# Nanobody variants against a TetR-type protein

The target, an HTH tetR-type domain-containing protein from Pseudomonadota: MSKVEQNREKKKQVILVAAKNAFLSEGYTAASMDSIAAEAKITKQTLYRYFPSKFNLFQSTLAKLGEGFNERYLQHLSQKDTHDALIAFAKEFMQFHLSGEHIATQRLLIAEVNQSPEIIESFMEMSSDSTSRALHVFFAERFDLVNPETKIDLWLGMLLAPRAKALLGMPTLNSEQIEKHVIEATELLLAGICESTTL

The starting nanobody (VHH): QVQLVESGGALVQPGGSLRLSCAASGFTLSLYLMRWYRQAPGKEREWVAGIIGYRSRTSYEDSVKGRFTISRDDARNTVYLQMNSLKPEDTAVYYCAKPTYIKKNSPNGYWGQGTQVTVSS

Modelled complex:
């Protein structure tokens, strides 16, 4: 990567941090490109050169928030033992979805659902599609299931059960509580799969 | 290293009973799915029974349901298969397994050496 490309990328990251803070604190509709440019210490013209629209900037902010999670969960699903792979994935999945930034993002999306439905569509395309495909491949390879999608959705629903309280401002789970929740949810899934193949 | 050692296979008459044992080492047995399989001469290996989780949830192949019982002793790190009302068609080598893929026909996992059960009059 050239020096010019490195400097451009660094400036991009500064803009993304300023934009994230503005979107999460003010909401999508109310967030100002002027104030984002000021926080990033650039002109509005320079900001638009990097990100052609507020929508494009928001999409890039969402992509950055999920960046490290996607690589980590794929590593977990490559483990030899299916039980260990599911536990590792589920811990990572819960930690990400209970994080302060994820909760703030979910609150933003809920608040904007009527005014800016396009950002909801964008979020759903970015997050659920890639995870759903990876889990579908994993379940198809490792289980005797014709159509695993409903079981995957139910398992993820069990993992996300604590998120509703977190969205309401209640305390989130600590690491020990997450581990216990993950083990119980995953054992319910595996027991159900094993029982359903014998009737 | 994960090791599974089956024992208890014998020659028994039809209607008899037998208890198989699978001594496990190298892992905490109660945390994982454990299974019994069997393979009759000239046939493919088939799943017989499974046990999973600290609540000891169990499942059985239809032909053995009501006659066979899988259980475990966490203190001895051992899985059992109690076989009652034995029939000639139960004659097989019985294998204990710690599967790594949940698919019942997958070879992926750790296997014992097997123990011979013969039901003959």
């Amino acid at each position: 990567m050239s020096k010019v490309e490195q400097n451009r990328e660094k400036k991009k990251q500064v803009i993304l941090v300023a934009a994230k803070n503005a979107f999460l604190s003010e909401g999508y509709t109310a967030a100002s490109m002027d104030s984002i440019a000021a926080e990033a210490k650039i002109t509005k013209q320079t900001l638009y050169r990097y990100f052609p629209s507020k929508f494009n900037l928001f999409q890039s902010t969402l992509a950055k928030l999920g960046e490290g999670f996607n690589e980590r969960y794929l590593q977990h699903l490559s483990q030899k033992d299916t039980h260990d792979a599911l536990i590792a994935f589920a811990k990572e999945f819960m930690q990400f979805h209970l994080s302060g930034e994820h909760i703030a993002t979910q609150r933003l999306l809920i608040a904007e659902v009527n005014q800016s439905p396009e950002i909801i569509e964008s979020f759903m395309e970015m997050s659920s599609d890639s995870t759903s495909r990876a889990l579908h491949v994993f379940f198809a390879e490792r289980f005797d299931l014709v159509n695993p999608e409903t079981k995957i959705d139910l398992w993820l629903g069990m993992l996300l059960a604590p998120r509703a309280k977190a969205l309401l401002g209640m305390p989130t789970l600590n690491s020990e509580q997450i581990e216990k929740h993950v083990i119980e949810a995953t054992e319910l899934l595996l027991a159900g799969i094993c029982e359903s193949t014998t009737l | 290293q994960v090791q599974l050692v089956e024992s208890g296979g014998a020659l028994v008459q039809p209607g008899g009973s037998l208890r198989l044992s699978c001594a496990a080492s190298g892992f905490t047995l109660s945390l994982y799915l454990m299974r019994w399989y069997r393979q009759a001469p000239g046939k493919e290996r088939e799943w017989v029974a499974g046990i999973i989780g600290y609540r000891s949830r169990t499942s059985y192949e239809d032909s053995v349901k009501g006659r066979f019982t899988i259980s475990r002793d966490d203190a001895r790190n051992t899985v059992y298969l109690q076989m009652n009302s034995l029939k000639p068609e139960d004659t097989a080598v019985y294998y204990c397994a710690k599967p790594t893929y949940i698919k019942k026909n997958s070879p992926n996992g750790y296997w014992g050496q097997g123990t011979q059960v013969t039901v003959s009059s």

The nanobody's CDR3 loop bridges two largely charged target stretches, K80–D84 and A140–D144. CDR1 also meets the first, while CDR2 rests on the target helix carrying E187, L190 and A191. Numbering is sequential along each chain, rather than by an antibody scheme.

Every structure and outcome here is computed, and none is measured in an assay. Each edit changes the nanobody and is judged against the current lead, initially the starting design.

## Around the CDR loops

Trial 1. Is the K103W variant a stronger or a weaker binder than the current lead?

Prediction: A much weaker one. The lysine lies along target E141–D144 and hydrogen-bonds to the backbone of target A140. With tryptophan, no reliable binding pose emerges. A bulky, neutral ring probably suits this acidic stretch less than a flexible, positive chain.

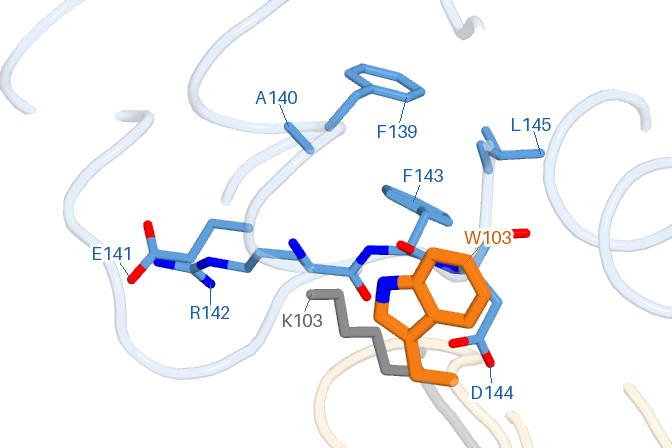
K103W laid onto the earlier pose near target A140–D144, with the old side chain gray, the new one orange and target residues blue. In every panel, a dashed line is a polar contact in that particular model; the text counts only contacts that most of the models share.

Trial 2. What happens to binding with Y54W?

Prediction: It is roughly unchanged. Tyrosine rests against target E187. Tryptophan keeps that contact, adds a hydrogen bond to it and reaches target L190, while binder K103 stops packing against target R142. The added contacts bring no net gain, so Y54 stays.

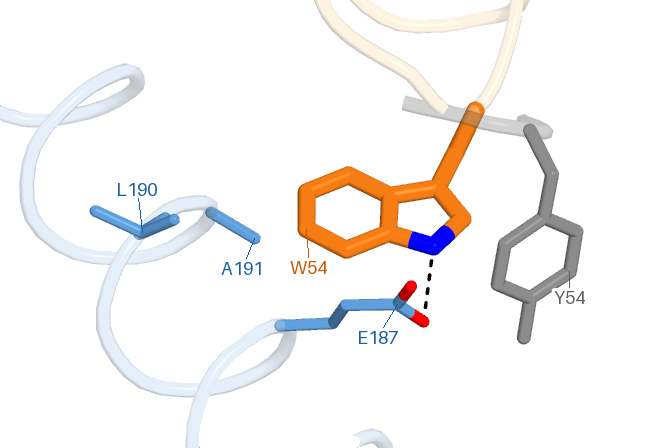
Y54W near target E187, L190 and A191, with the old binder laid onto the new pose.

Trial 3. Is the L33I variant a stronger binder?

Prediction: No, it binds about as well. This CDR1 leucine has no persistent target partner, whereas isoleucine touches target C194. The two similar hydrophobic side chains seem interchangeable, and L33 stays.

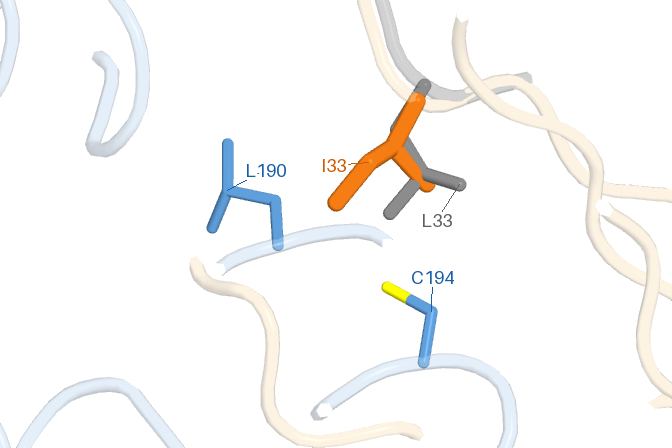
L33I near target L190 and C194.

## CDR3 and the charged stretches

Trial 4. Does the K98Y variant bind more tightly or more loosely?

Prediction: Far more loosely. The lysine forms a salt bridge with target D81, which neutral tyrosine cannot replace, and the variant cannot be placed with confidence. The charge pair probably helps anchor CDR3.

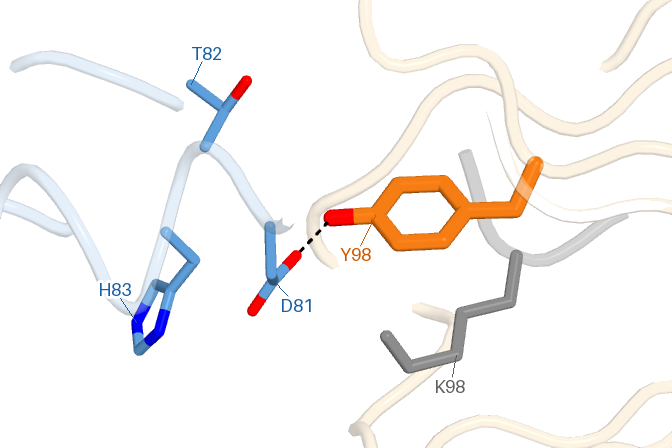
K98Y near target D81, T82 and H83.

Trial 5. What is the expected outcome of T100F?

Prediction: Likely improved binding, and this variant becomes the current lead. Like threonine, phenylalanine lies against target K80 and D81 and hydrogen-bonds through its backbone to target T82. Binder K103 gains a hydrogen bond to the backbone of target E141. The ring may cover the same surface more fully, but its unchanged partners leave the cause uncertain.

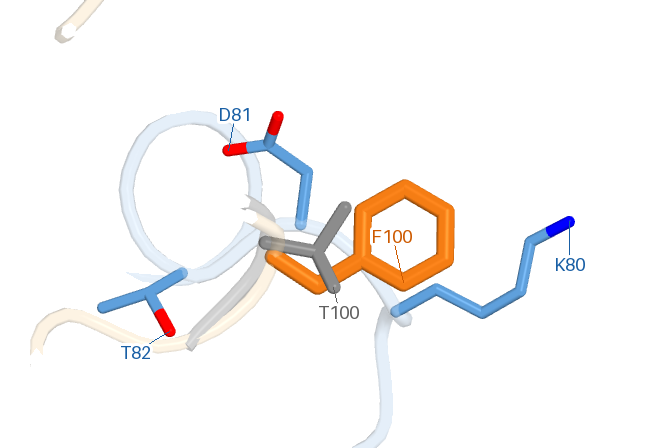
T100F near target K80, D81 and T82.

Trial 6. Does F100D make the nanobody stick better?

Prediction: No, it makes binding much worse. The ring that covers target K80 and D81 is gone, and no dependable pose remains. Aspartate offers less packing surface and may be repelled by D81, despite the neighboring lysine.

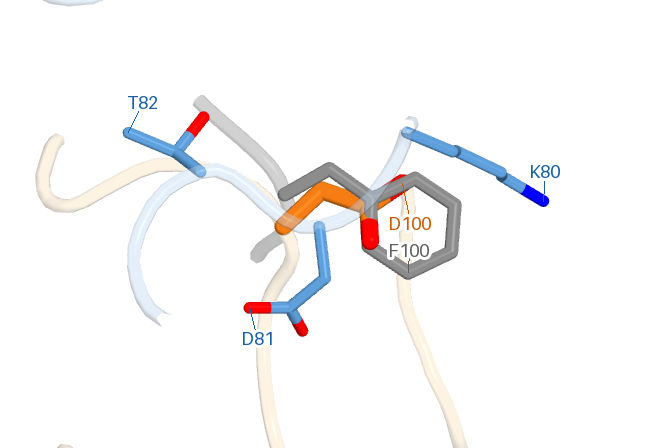
F100D near target K80, D81 and T82.

Trial 7. Which describes the Y101G variant, a stronger binder or a weaker one?

Prediction: A far weaker one. Tyrosine hydrogen-bonds to target E141 and leans on both E141 and R142. Glycine has no side chain for either job and may also loosen the loop. The variant has no convincing bound arrangement.

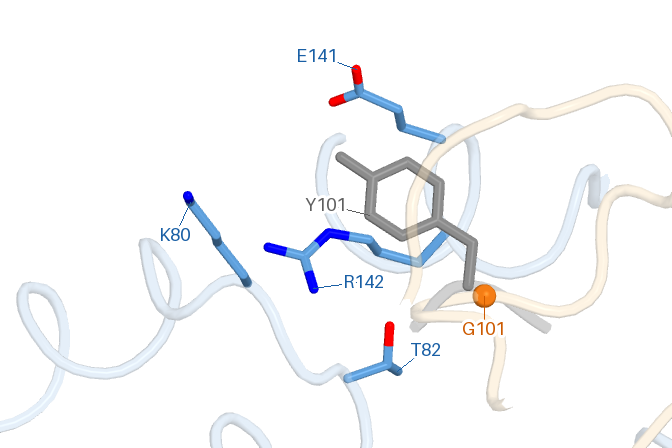
Y101G near target K80, T82, E141 and R142.

Trial 8. What happens with K103W now that the binder carries F100?

Prediction: Binding again gets much weaker. The lysine runs along target E141–D144, here bonding to the E141 backbone, while the tryptophan variant cannot be reliably positioned. The gain at position 100 does not rescue this edit.

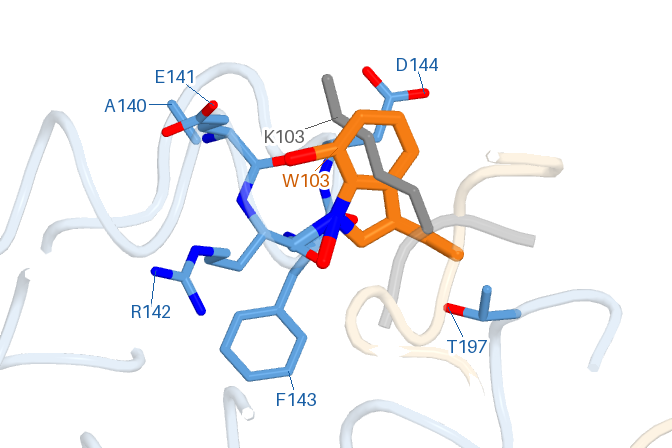
K103W near target A140–D144 and T197.

Trial 9. Is the K103A variant a stronger binder?

Prediction: No, it is weaker, though the loss is smaller than with tryptophan. Alanine keeps the backbone hydrogen bond with target R142 and still touches target D144. It loses the packing along target E141–F143 and the bond to the E141 backbone. Together, the two replacements suggest that lysine's reach and charge help, and that bulk carries a further cost.

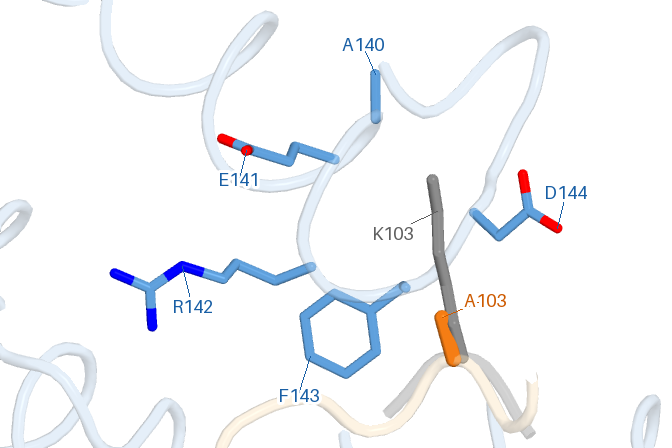
K103A near target A140–D144.

## The CDR1 flank

Trial 10. Does Y32E tighten or loosen binding?

Prediction: It loosens it greatly. Tyrosine sits against target D81, H83 and D84 and hydrogen-bonds to D84. Glutamate yields no trustworthy pose, plausibly because it removes the ring and brings a negative charge near two aspartates.

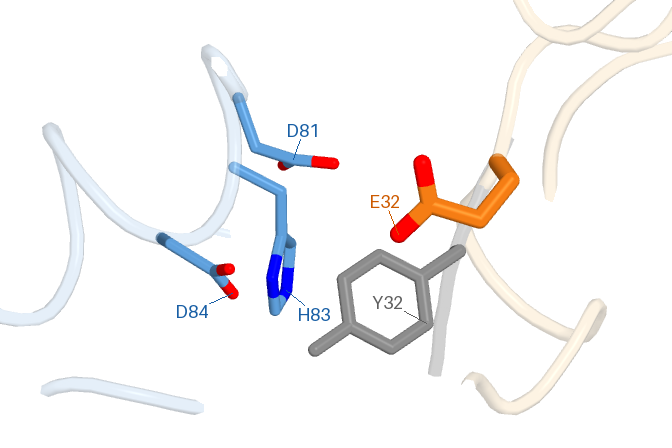
Y32E near target D81, H83 and D84.

Trial 11. How should L33E compare with the current lead?

Prediction: Binding is likely to be severely impaired. The leucine has no consistent target contact, yet the glutamate variant lacks a credible pose, so lost contacts do not explain the result. Since isoleucine is tolerated, this position may need to stay nonpolar.

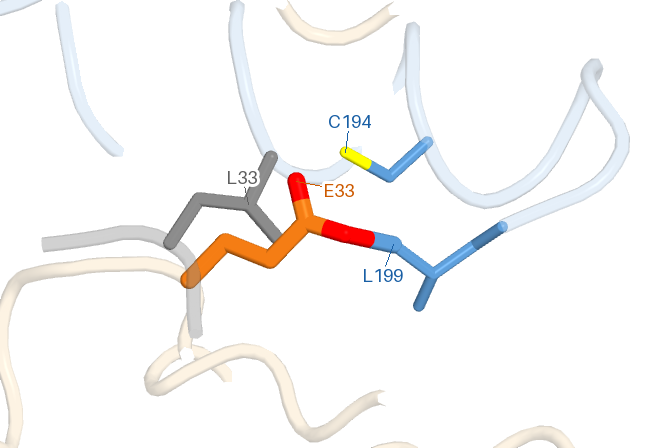
L33E near target C194 and L199.

## The middle of CDR3

Trial 12. Does F100H help the nanobody hold the target?

Prediction: No, it makes binding much worse. Phenylalanine covers target K80 and D81, whereas histidine leaves the pose uncertain. Aromaticity alone seems insufficient, perhaps because histidine's ring is smaller and more polar.

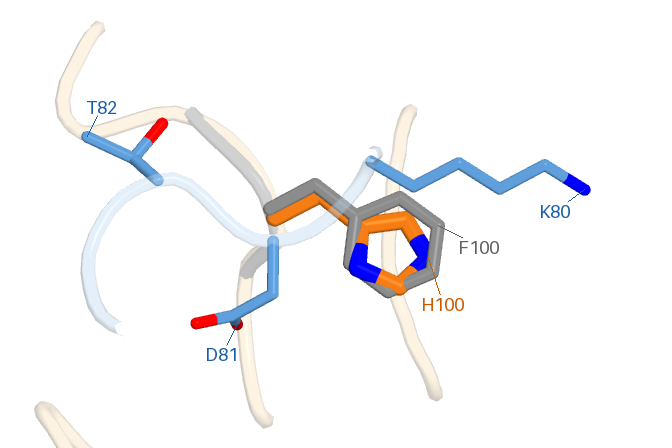
F100H near target K80, D81 and T82.

Trial 13. Does Y101R give a stronger binder or a weaker one?

Prediction: A much weaker one. Arginine could in principle pair with target E141, the tyrosine's hydrogen-bond partner, but no reliable complex results. Tyrosine also rests on target R142, which may repel another positive side chain.

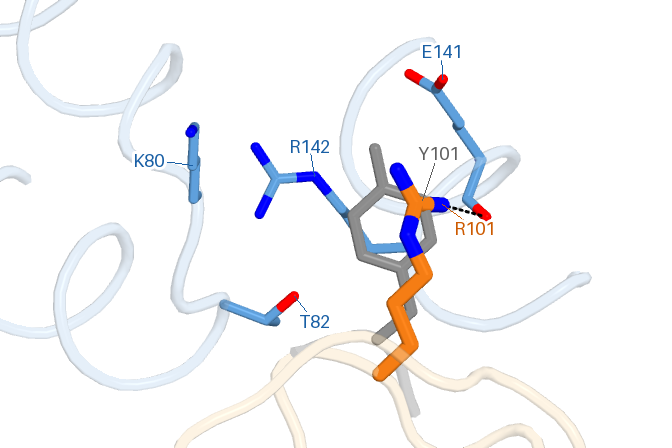
Y101R near target K80, T82, E141 and R142.

Trial 14. What does F100V do to binding?

Prediction: It gets far weaker. With valine replacing the ring against target K80 and D81, the binder cannot be confidently placed, so hydrophobicity alone seems insufficient too. The contacts do not explain why valine falls so far when the similarly sized threonine supports a pose.

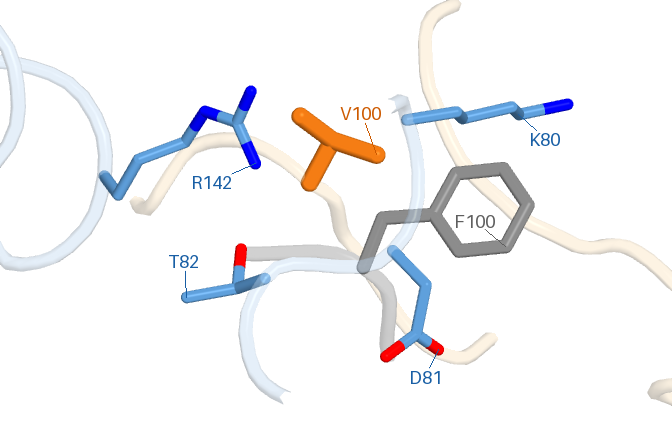
F100V near target K80, D81, T82 and R142.

Trial 15. Is the I102F variant a stronger binder?

Prediction: Yes, stronger, and it becomes the current lead. Phenylalanine preserves isoleucine's contacts with target T82 and F143 and its backbone hydrogen bond with target R142, and it also reaches target L190. Fuller packing of this hydrophobic patch probably explains the gain, which comes even though binder K103 loses its bond to the backbone of target E141.

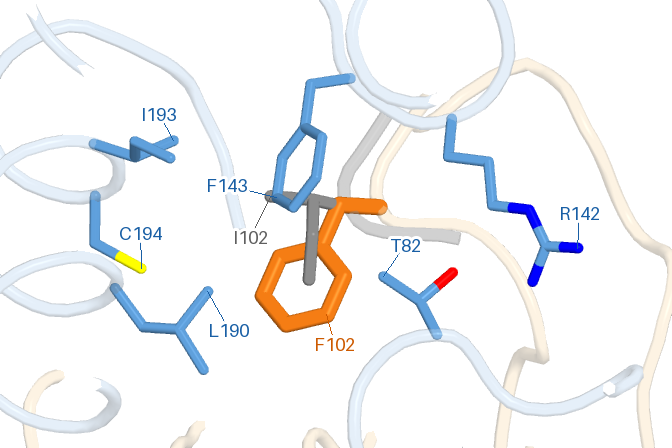
I102F near target T82, R142, F143, L190, I193 and C194.

## CDR2 and CDR3 beside target glutamates

Trial 16. Does the R57Y variant bind more tightly or more loosely?

Prediction: More tightly, so the edit joins the current lead. Just before the edit, this CDR2 arginine forms a salt bridge with target E195. Tyrosine instead rests on target A191, and the backbone of binder Y54 gains a hydrogen bond to target E187. A closer fit against the helix may be worth more than the charge pair.

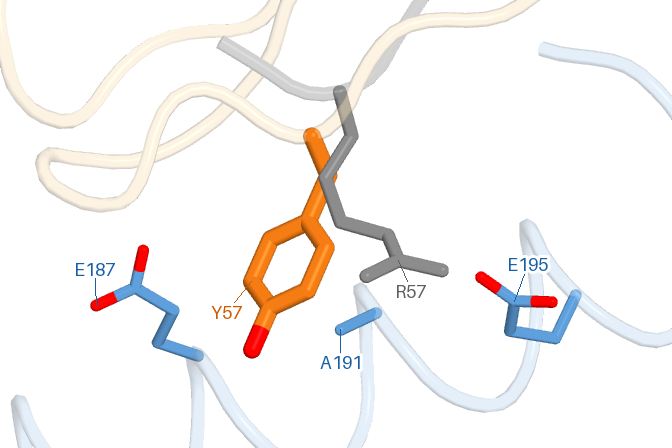
R57Y near target E187, A191 and E195.

Trial 17. What is expected of Y101G with binder F102 and Y57 in place?

Prediction: Binding is likely to be greatly impaired, as before. The tyrosine's hydrogen bond to target E141 and its packing against E141 and R142 disappear, and glycine only grazes target T82 and R142. Improvements elsewhere do not make Y101 dispensable.

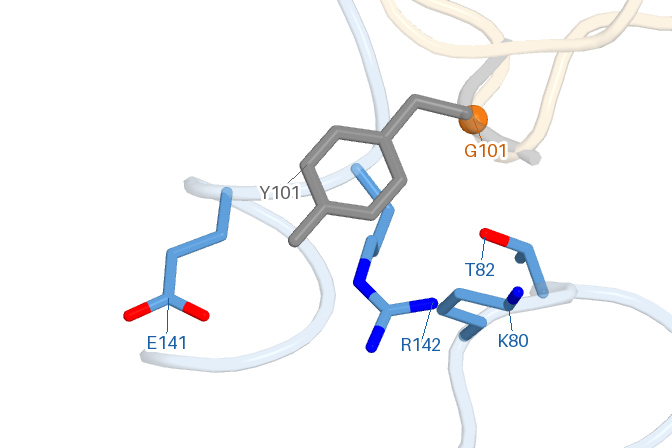
Y101G near target K80, T82, E141 and R142.

## The whole interface

The best design carries T100F, I102F and R57Y: QVQLVESGGALVQPGGSLRLSCAASGFTLSLYLMRWYRQAPGKEREWVAGIIGYRSYTSYEDSVKGRFTISRDDARNTVYLQMNSLKPEDTAVYYCAKPFYFKKNSPNGYWGQGTQVTVSS

It is predicted to bind far better than the start, with moderate confidence in the modelled interface. In this complex, binder L33, R35, W47, I52 and S59 also gather around the target's terminal residue, L199.

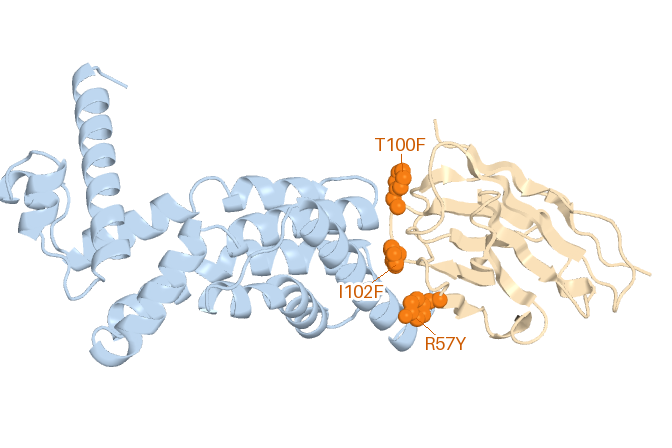
The final complex, with the target pale blue, the binder pale orange and the side chains from T100F, I102F and R57Y as orange spheres.

The predictions favor a CDR3 whose backbone bonds to target T82 and R142, with lysines flanking an aromatic run. Binder K98 pairs with target D81, and binder K103 stretches along target E141–D144. Between them, the preferred side chains are phenylalanine at 100 against target K80 and D81, tyrosine at 101 bonding to target E141, and phenylalanine at 102 reaching target F143 and L190.

Outside CDR3, they favor tyrosine at binder position 32 beside target D84 and at 57 against target A191. Binder position 33 accepts leucine or isoleucine, and 54 accepts tyrosine or tryptophan.

They disfavor acidic side chains at binder positions 32, 33 and 100, histidine or valine at 100, glycine or arginine at 101, and giving up the lysine at 98 or 103, especially for a bulky ring.